The target was a bacteriocin immunity protein from Lactobacillales.

Target sequence: MANQSKEYVHNLYNSISHSDLTNVEDLKEVLLNVYSTLDDPQENVSLINRLVNYIYLTAITEKIKFNEEQQNLISKLNDIG

Starting nanobody, numbered sequentially: QVQLVESGGGSVQAGGSLRLSCAASGNTFIINGMGWFRQGPGKEREGVASILLIVDLTYYTDSVKGRFTISQDNAKNTIYLQMNSLKPEDTAMYFCAGKPDLRPPRLEVGDFDYWGRGTQVTVSS

Backbone model:
Amino acid sequence: MANQSKEYVHNLYNSISHSDLTNVEDLKEVLLNVYSTLDDPQENVSLINRLVNYIYLTAITEKIKFNEEQQNLISKLNDIG
Amino acid sequence: QVQLVESGGGSVQAGGSLRLSCAASGNTFIINGMGWFRQGPGKEREGVASILLIVDLTYYTDSVKGRFTISQDNAKNTIYLQMNSLKPEDTAMYFCAGKPDLRPPRLEVGDFDYWGRGTQVTVSS
């Protein structure tokens, strides 16, 4: 379904925004921009794969520890790619 | 060692177009963000456009939105700046810049570590 990735990105953004995570402002900005890009009629699975890579790399460098809800959303994004 | 080499500068009349290229060489795998900056006569160097390479996230200064487009060719380790509807106030030395970290490249000079020598763009009336 073409809009599943857009829904997962939106829900991940909201989950992160309502949690007490720190050092997530850059990640939130990337999520918003990818969300806007996924409104294009040419949704790109390659972009979702690269987003997941960005998420994992940024979590390492910023020492972000995602909760279970967030990990599930990231896993669903990874399954699409 | 990373080298950034700009090309495509020149003279053009107002309303014209130019395309700048910036080829990266050396340890290019350490570069995650790239951008274009410019310095006009008697002015400070200012950000023009930038890109976070992994997700194609782009930024533009307000004065160029709708006229300039930054893009990349990953296979060539090259970014471009397509400049349309050029104005005399776009006259400047244009510099390519690169940064190693994954933070969004928000057009701040201090965020960039690697710099090219620049290419001159002159827009006449």

All structures and changes in binding described here came from prediction, not from experiment.

## Design 1: F29S and P105V

F29S in CDR1 and P105V in CDR3 were together strongly disfavored relative to the starting nanobody, which remained the running best. Neither position made steady contact with the target before or after, so contacts did not explain the result. Removing an aromatic ring or a rigid proline may have altered the shape of a loop.

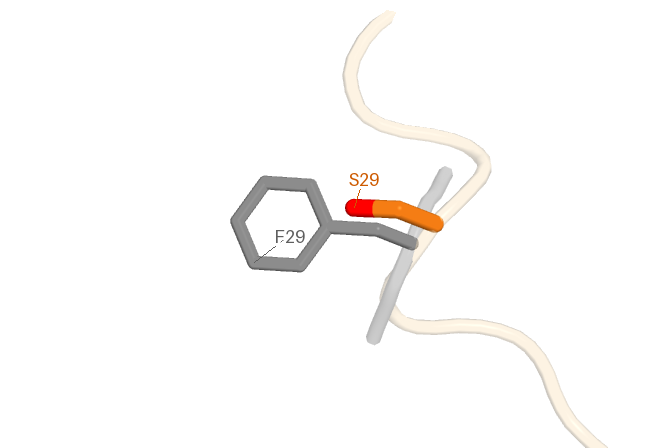
F29S, with no target residue near enough to draw; close-ups show the old side chain in gray, the new one in orange and target residues in blue. In every panel, a dashed line is a polar contact in that particular model; some don't hold up in repeat predictions, and the text doesn't count them.

## Design 2: R106N

Predicted affinity decreased with R106N in CDR3, and the substitution was dropped. The arginine had formed salt bridges with target D26 and E29, whereas the shorter, uncharged asparagine made no lasting contact. Binder L102 gained a backbone hydrogen bond to target Y54, but binder D56 lost its salt bridge to target R50 and binder Y59 its hydrogen bond to E29. The acidic patch appeared to need a positive partner.

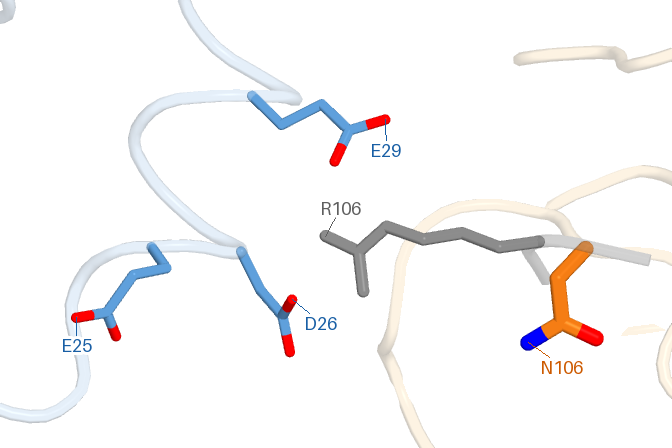
R106N beside target E25, D26 and E29.

## Design 3: D56Y

D56Y in CDR2 was predicted to be neutral and was not kept. The aspartate had paired with the positive charge of target R50; tyrosine instead hydrogen-bonded to that arginine and lay against it. Either the new contacts compensated for the salt bridge or the bridge had contributed little.

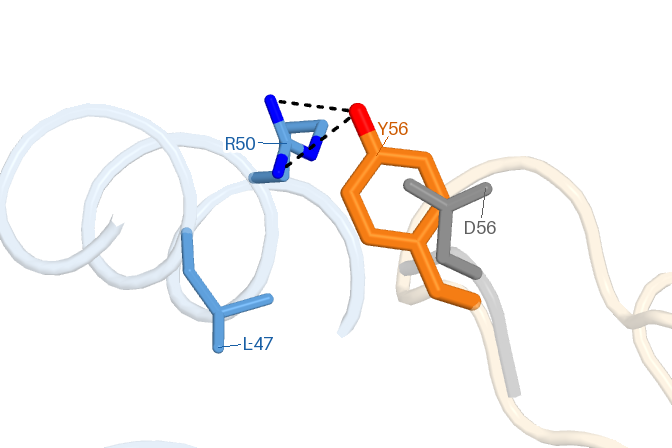
D56Y with target L47 and R50.

## Design 4: L52M

The calculation strongly disfavored L52M in CDR2, so leucine stayed. Leucine had only grazed target V30 and Y54, and methionine packed against both. However, binder D56 lost its salt bridge to target R50, and binder L102 lost its packing against target Y54. The longer side chain may have made its own contacts by displacing its neighbors.

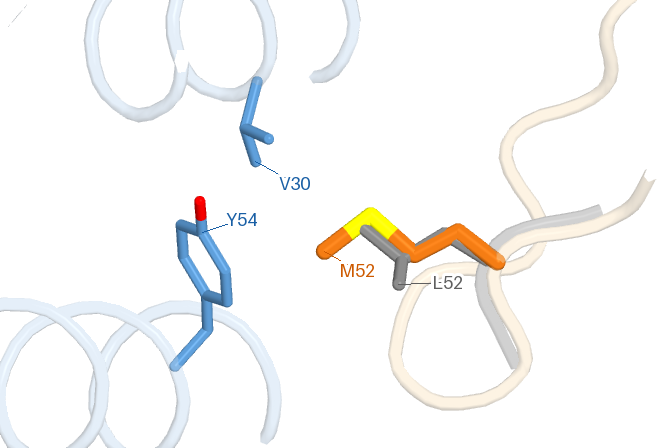
L52M with target V30 and Y54.

## Design 5: T58K and P100G

Combining T58K in CDR2 with P100G in CDR3 increased predicted affinity, and this design became the running best. Neither binder position held a steady contact before or after, and the salt bridge between binder D56 and target R50 disappeared. The contacts therefore offered no explanation. Glycine may have let CDR3 settle differently, but the two substitutions were not tested apart.

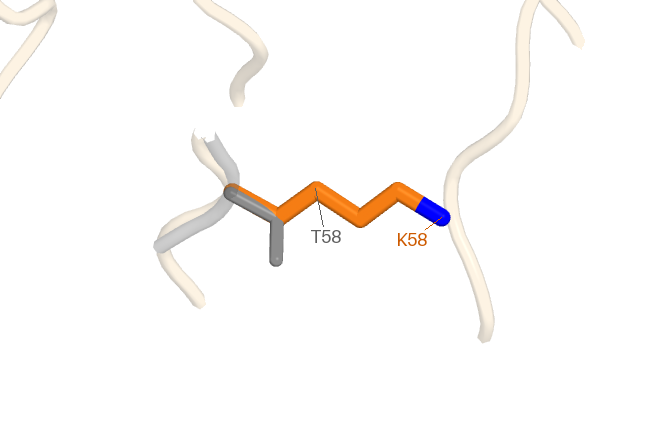
Binder T58K, with no target residue close enough to show.

## Design 6: L57F and L102Y

L57F in CDR2 and L102Y in CDR3 were predicted to be highly deleterious together and were discarded. Phenylalanine extended the contact at binder position 57 from target N33 to E29 and V30, and binder L52 gained packing against target Y54. Tyrosine at 102 kept the leucine's contact with target L57 but lost that with Y54. One or both rings may have been too bulky for a close fit.

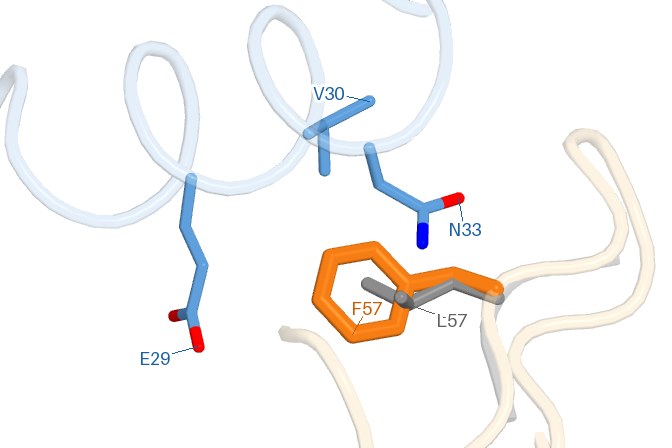
Binder L57F against target E29, V30 and N33.

## Design 7: L57I

Predicted affinity was essentially unchanged by L57I, and the running best stood. Isoleucine retained the contact with target N33 and added V30. Binder L52 and L102 gained packing and a backbone hydrogen bond, respectively, with target Y54, while binder I54 stopped packing against target R50 and binder V55 against V30. A side chain of the same size and character seemed merely to redistribute the contacts.

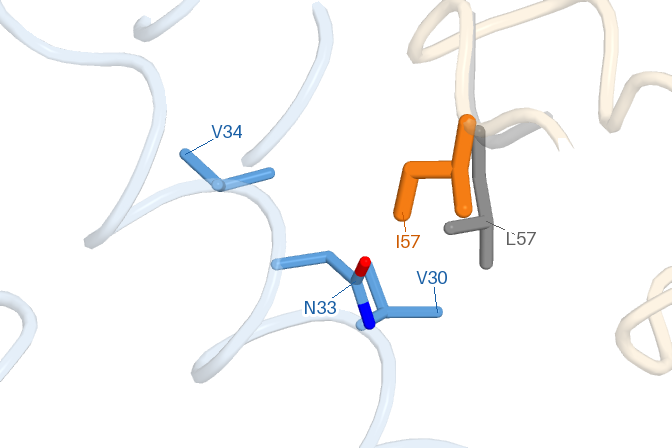
Binder L57I near target V30, N33 and V34.

## Design 8: I54Q, V55D and R103K

I54Q and V55D in CDR2, with R103K in CDR3, were heavily disfavored and set aside. The variant could not be placed reliably on the target. In the running best, binder I54 lay against target R50, N53 and Y54 and made a backbone hydrogen bond to R50. Binder V55 rested on target V30 and L47, and R103 only brushed target D26. Polar groups at the two hydrophobic positions were a plausible cause, since burying them costs favorable interactions with water.

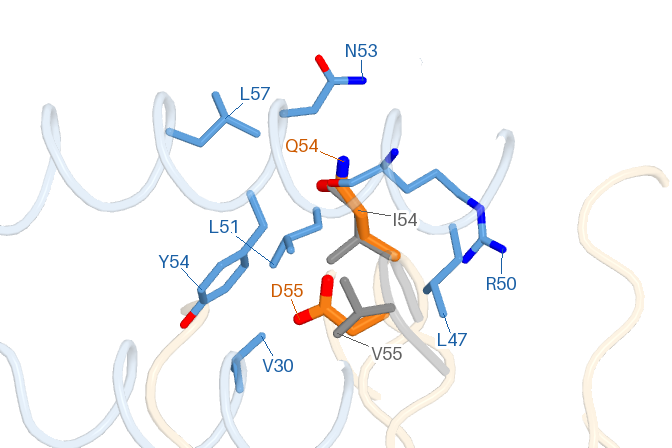
I54Q and V55D laid onto the earlier design's pose, among target V30, L47, R50, L51, N53, Y54 and L57.

## Design 9: P104L

P104L in CDR3 was predicted to be beneficial and entered the running best. Leucine preserved the proline's packing against target D26 and E29 and added a backbone hydrogen bond to D26. Binder L52 also came to rest against target Y54. Proline has no amide hydrogen to donate, so replacing it probably freed the backbone to engage the aspartate.

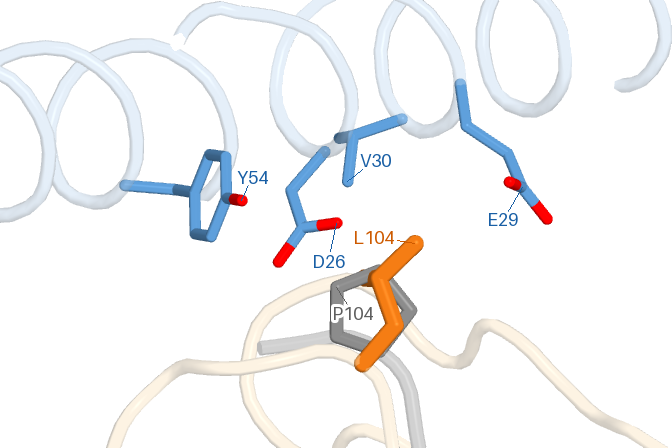
P104L with target D26, E29, V30 and Y54.

## Design 10: D56G, D101S and D111E

The calculation favored D56G in CDR2 combined with D101S and D111E in CDR3, and all three were carried forward. By then binder D56 made only glancing contact with target R50, and glycine made none; positions 101 and 111 had no steady contact in either form. Elsewhere, binder L57 gained packing against target E29, and binder L102 against target T58. The benefit may have come from loop adjustment or from reduced negative charge facing an acidic site, but no single substitution could be credited.

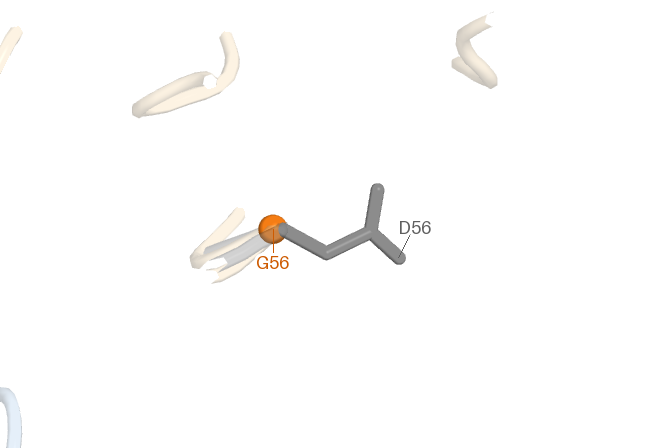
D56G, with no target residue within drawing range.

## Design 11: I54Q

On its own, I54Q lowered predicted affinity, and isoleucine was retained. Glutamine kept the backbone hydrogen bond to target R50 and the packing against target Y54, and added a hydrogen bond to the R50 backbone. It gave up packing against R50 and N53, while binder Y59 ceased to pack against target E29. The added polar bond apparently did not repay the lost nonpolar contact.

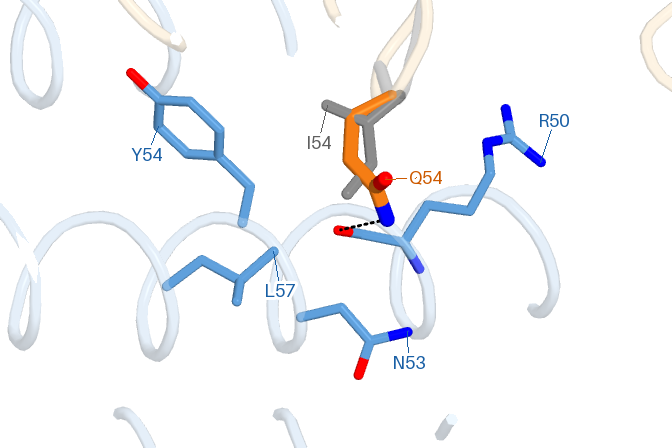
Binder I54Q with target R50, N53, Y54 and L57.

## Design 12: L57Y, L102M and R103D

Predicted affinity fell sharply with L57Y, L102M and R103D, and none was kept. Tyrosine at 57 hydrogen-bonded to target E29 but lost V30. Methionine at 102 held target Y54 but lost target L57 and T58. Aspartate at 103 replaced a salt bridge to target D26 with a nearby like charge. Binder V55 gained contact with target Y54, but binder Y59 let go of E29 and L104 lost its hydrogen bond to D26. Charge repulsion probably contributed, alongside poorer packing.

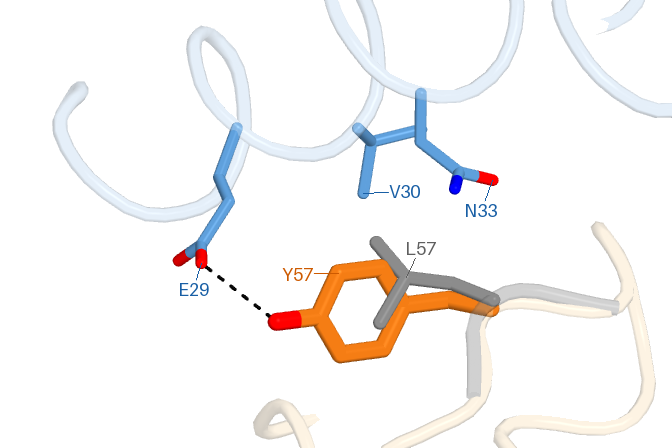
Binder L57Y beside target E29, V30 and N33.

## Design 13: Y59L

Y59L in CDR2 was neutral in the calculation, leaving the running best unchanged. Tyrosine had packed against target E29 and hydrogen-bonded to it, whereas leucine scarcely reached it. Binder L102 also lost contact with target Y54 and T58. The contacts did not reveal why these losses cost so little, but the tyrosine's hydrogen bond appeared dispensable.

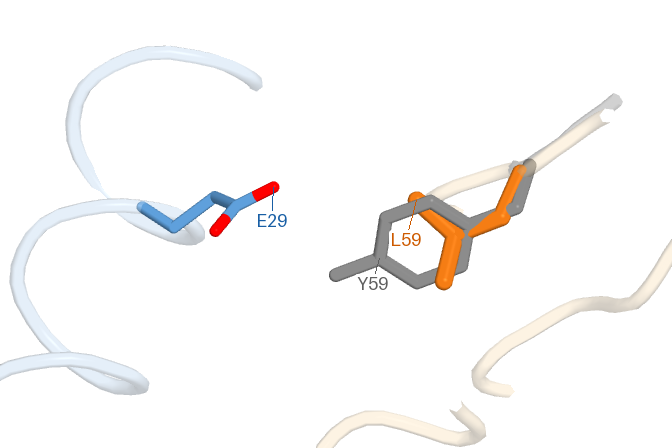
Y59L next to target E29.

## Design 14: L52F, Y59L and R106N

Together, L52F, Y59L and R106N were predicted to be severely deleterious and were rejected. Phenylalanine at 52 added target V30 to the existing contact with Y54, but binder I54 lost target N53, and binder L102 lost target Y54 and T58. Positions 59 and 106 both disengaged from target E29. Since Y59L alone had been neutral, crowding at 52 and loss of the R106 salt bridge were the likelier causes.

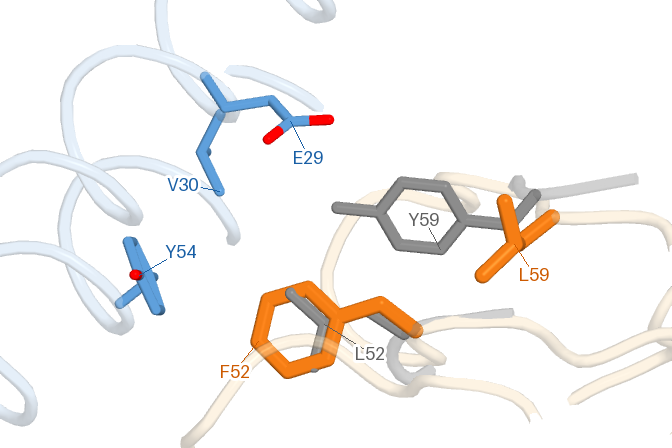
L52F and Y59L with target E29, V30 and Y54.

## Design 15: L104Y

L104Y caused a large decrease in predicted affinity and was not adopted. Leucine had packed against target D26 and E29 with a backbone hydrogen bond to D26; with tyrosine, no dependable binding geometry emerged. Tyrosine has the same backbone amide, so its large, rigid ring was the more probable obstacle at a site that had accommodated proline and leucine.

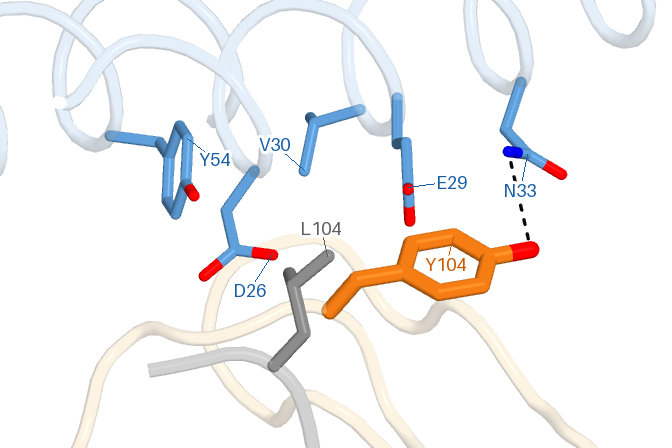
L104Y with target D26, E29, V30, N33 and Y54.

## Design 16: I54K, V55P and L102Y

The combination of I54K, V55P and L102Y was strongly disfavored and went no further. Its position on the target was too uncertain to assign contacts. The original residues had covered much of the site: binder I54 on target R50, N53 and Y54, V55 on target V30, and L102 on target Y54, L57 and T58. Lysine may have been repelled by R50, proline may have distorted CDR2, and tyrosine may have fitted poorly, but these effects could not be separated.

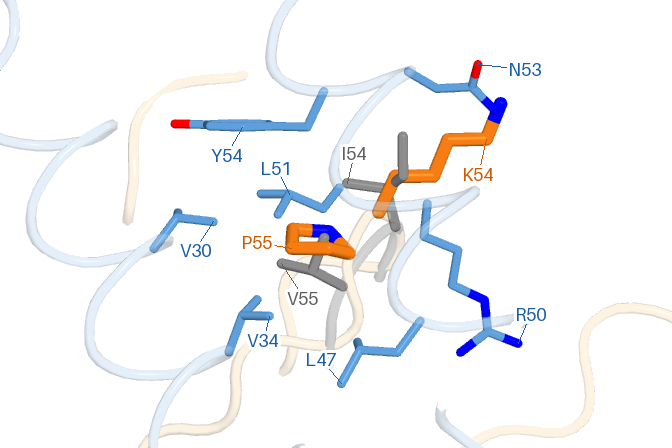
V55P and I54K with target V30, V34, L47, R50, L51, N53 and Y54.

## Design 17: Y59I and R106G

Y59I with R106G greatly reduced predicted affinity, and both were dropped. Neither new residue held onto target E29, which lost the tyrosine's packing and hydrogen bond along with the arginine's salt bridge. The result again suggested a need for positive charge at 106, although isoleucine at 59 or the flexibility of glycine could have added to the cost.

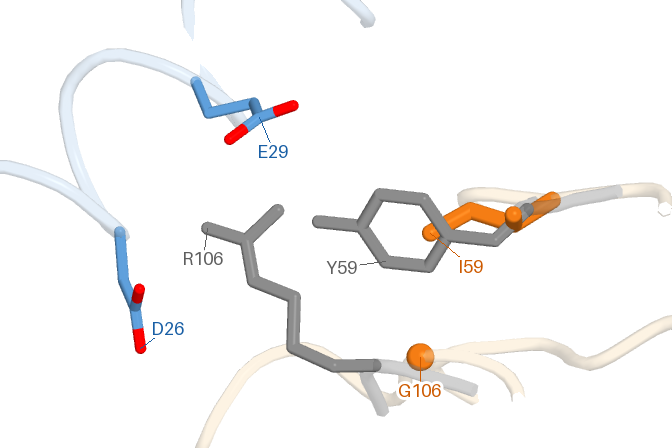
R106G and Y59I with target D26 and E29.

## Design 18: L52I and L57R

L52I and L57R, both in CDR2, were predicted to be very deleterious as a pair, and the running best was retained. No reliable complex was obtained. Binder L52 had rested against target Y54, and binder L57 against target E29, V30 and N33. Arginine might have paired with E29, but it also brought a long, charged side chain near the nonpolar V30. Isoleucine's branching close to the backbone may also have changed the fit at 52.

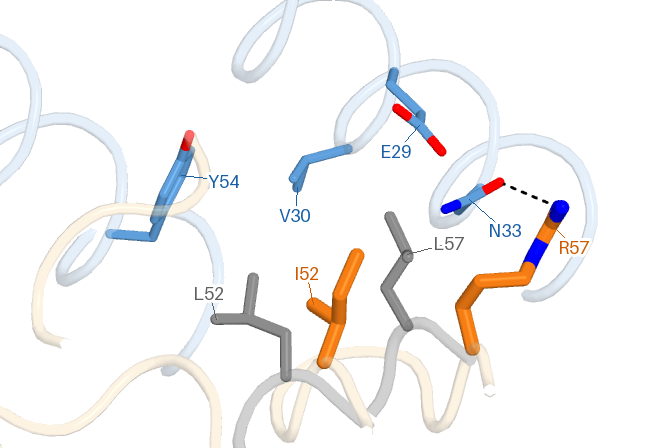
Binder L57R and L52I with target E29, V30, N33 and Y54.

## What the predictions favored

Design 10 was the best overall, with a confidently modelled interface and a large increase in predicted affinity over the start. It carried D56G, T58K, P100G, D101S, P104L and D111E.

Final sequence: QVQLVESGGGSVQAGGSLRLSCAASGNTFIINGMGWFRQGPGKEREGVASILLIVGLKYYTDSVKGRFTISQDNAKNTIYLQMNSLKPEDTAMYFCAGKGSLRLPRLEVGEFDYWGRGTQVTVSS

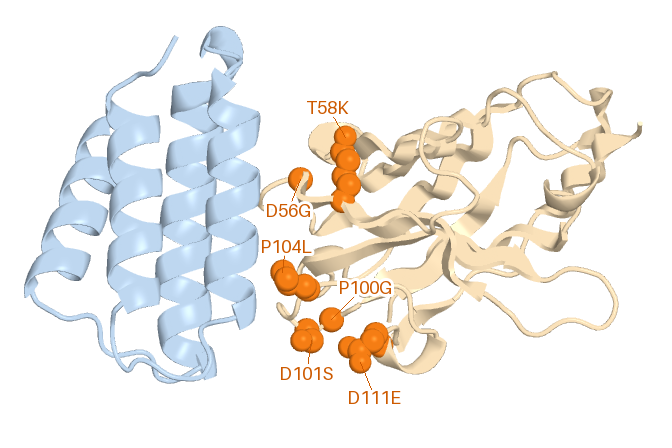
The final complex, with the target in pale blue, the binder in pale orange and side chains that differ from the start as orange spheres.

Against this helical surface, the predictions favored medium-sized aliphatic side chains. Binder L52, I54 and L102 gathered around target Y54, with I54 extending to R50 and N53, and L102 to target L57 and T58. Binder V55 and L57 covered target V30, the latter also reaching E29 and N33. At the acidic patch of target D26 and E29, the favored arrangement was arginine at 103 and 106, with leucine at 104 providing packing and a backbone hydrogen bond.

Leucine could replace tyrosine at 59, isoleucine could replace leucine at 57, and position 56 needed no salt bridge. Substitutions without steady target contact accompanied both gains and losses, so such positions could not be assumed silent.

The clearest things to avoid, each disfavored alone, were methionine at 52, glutamine at 54, tyrosine at 104 and loss of the arginine at 106. Aromatic rings at 52, 57 or 102, charges at 54, 55 or 57, and an acid at 103 were disfavored too, though they were tested only in combinations.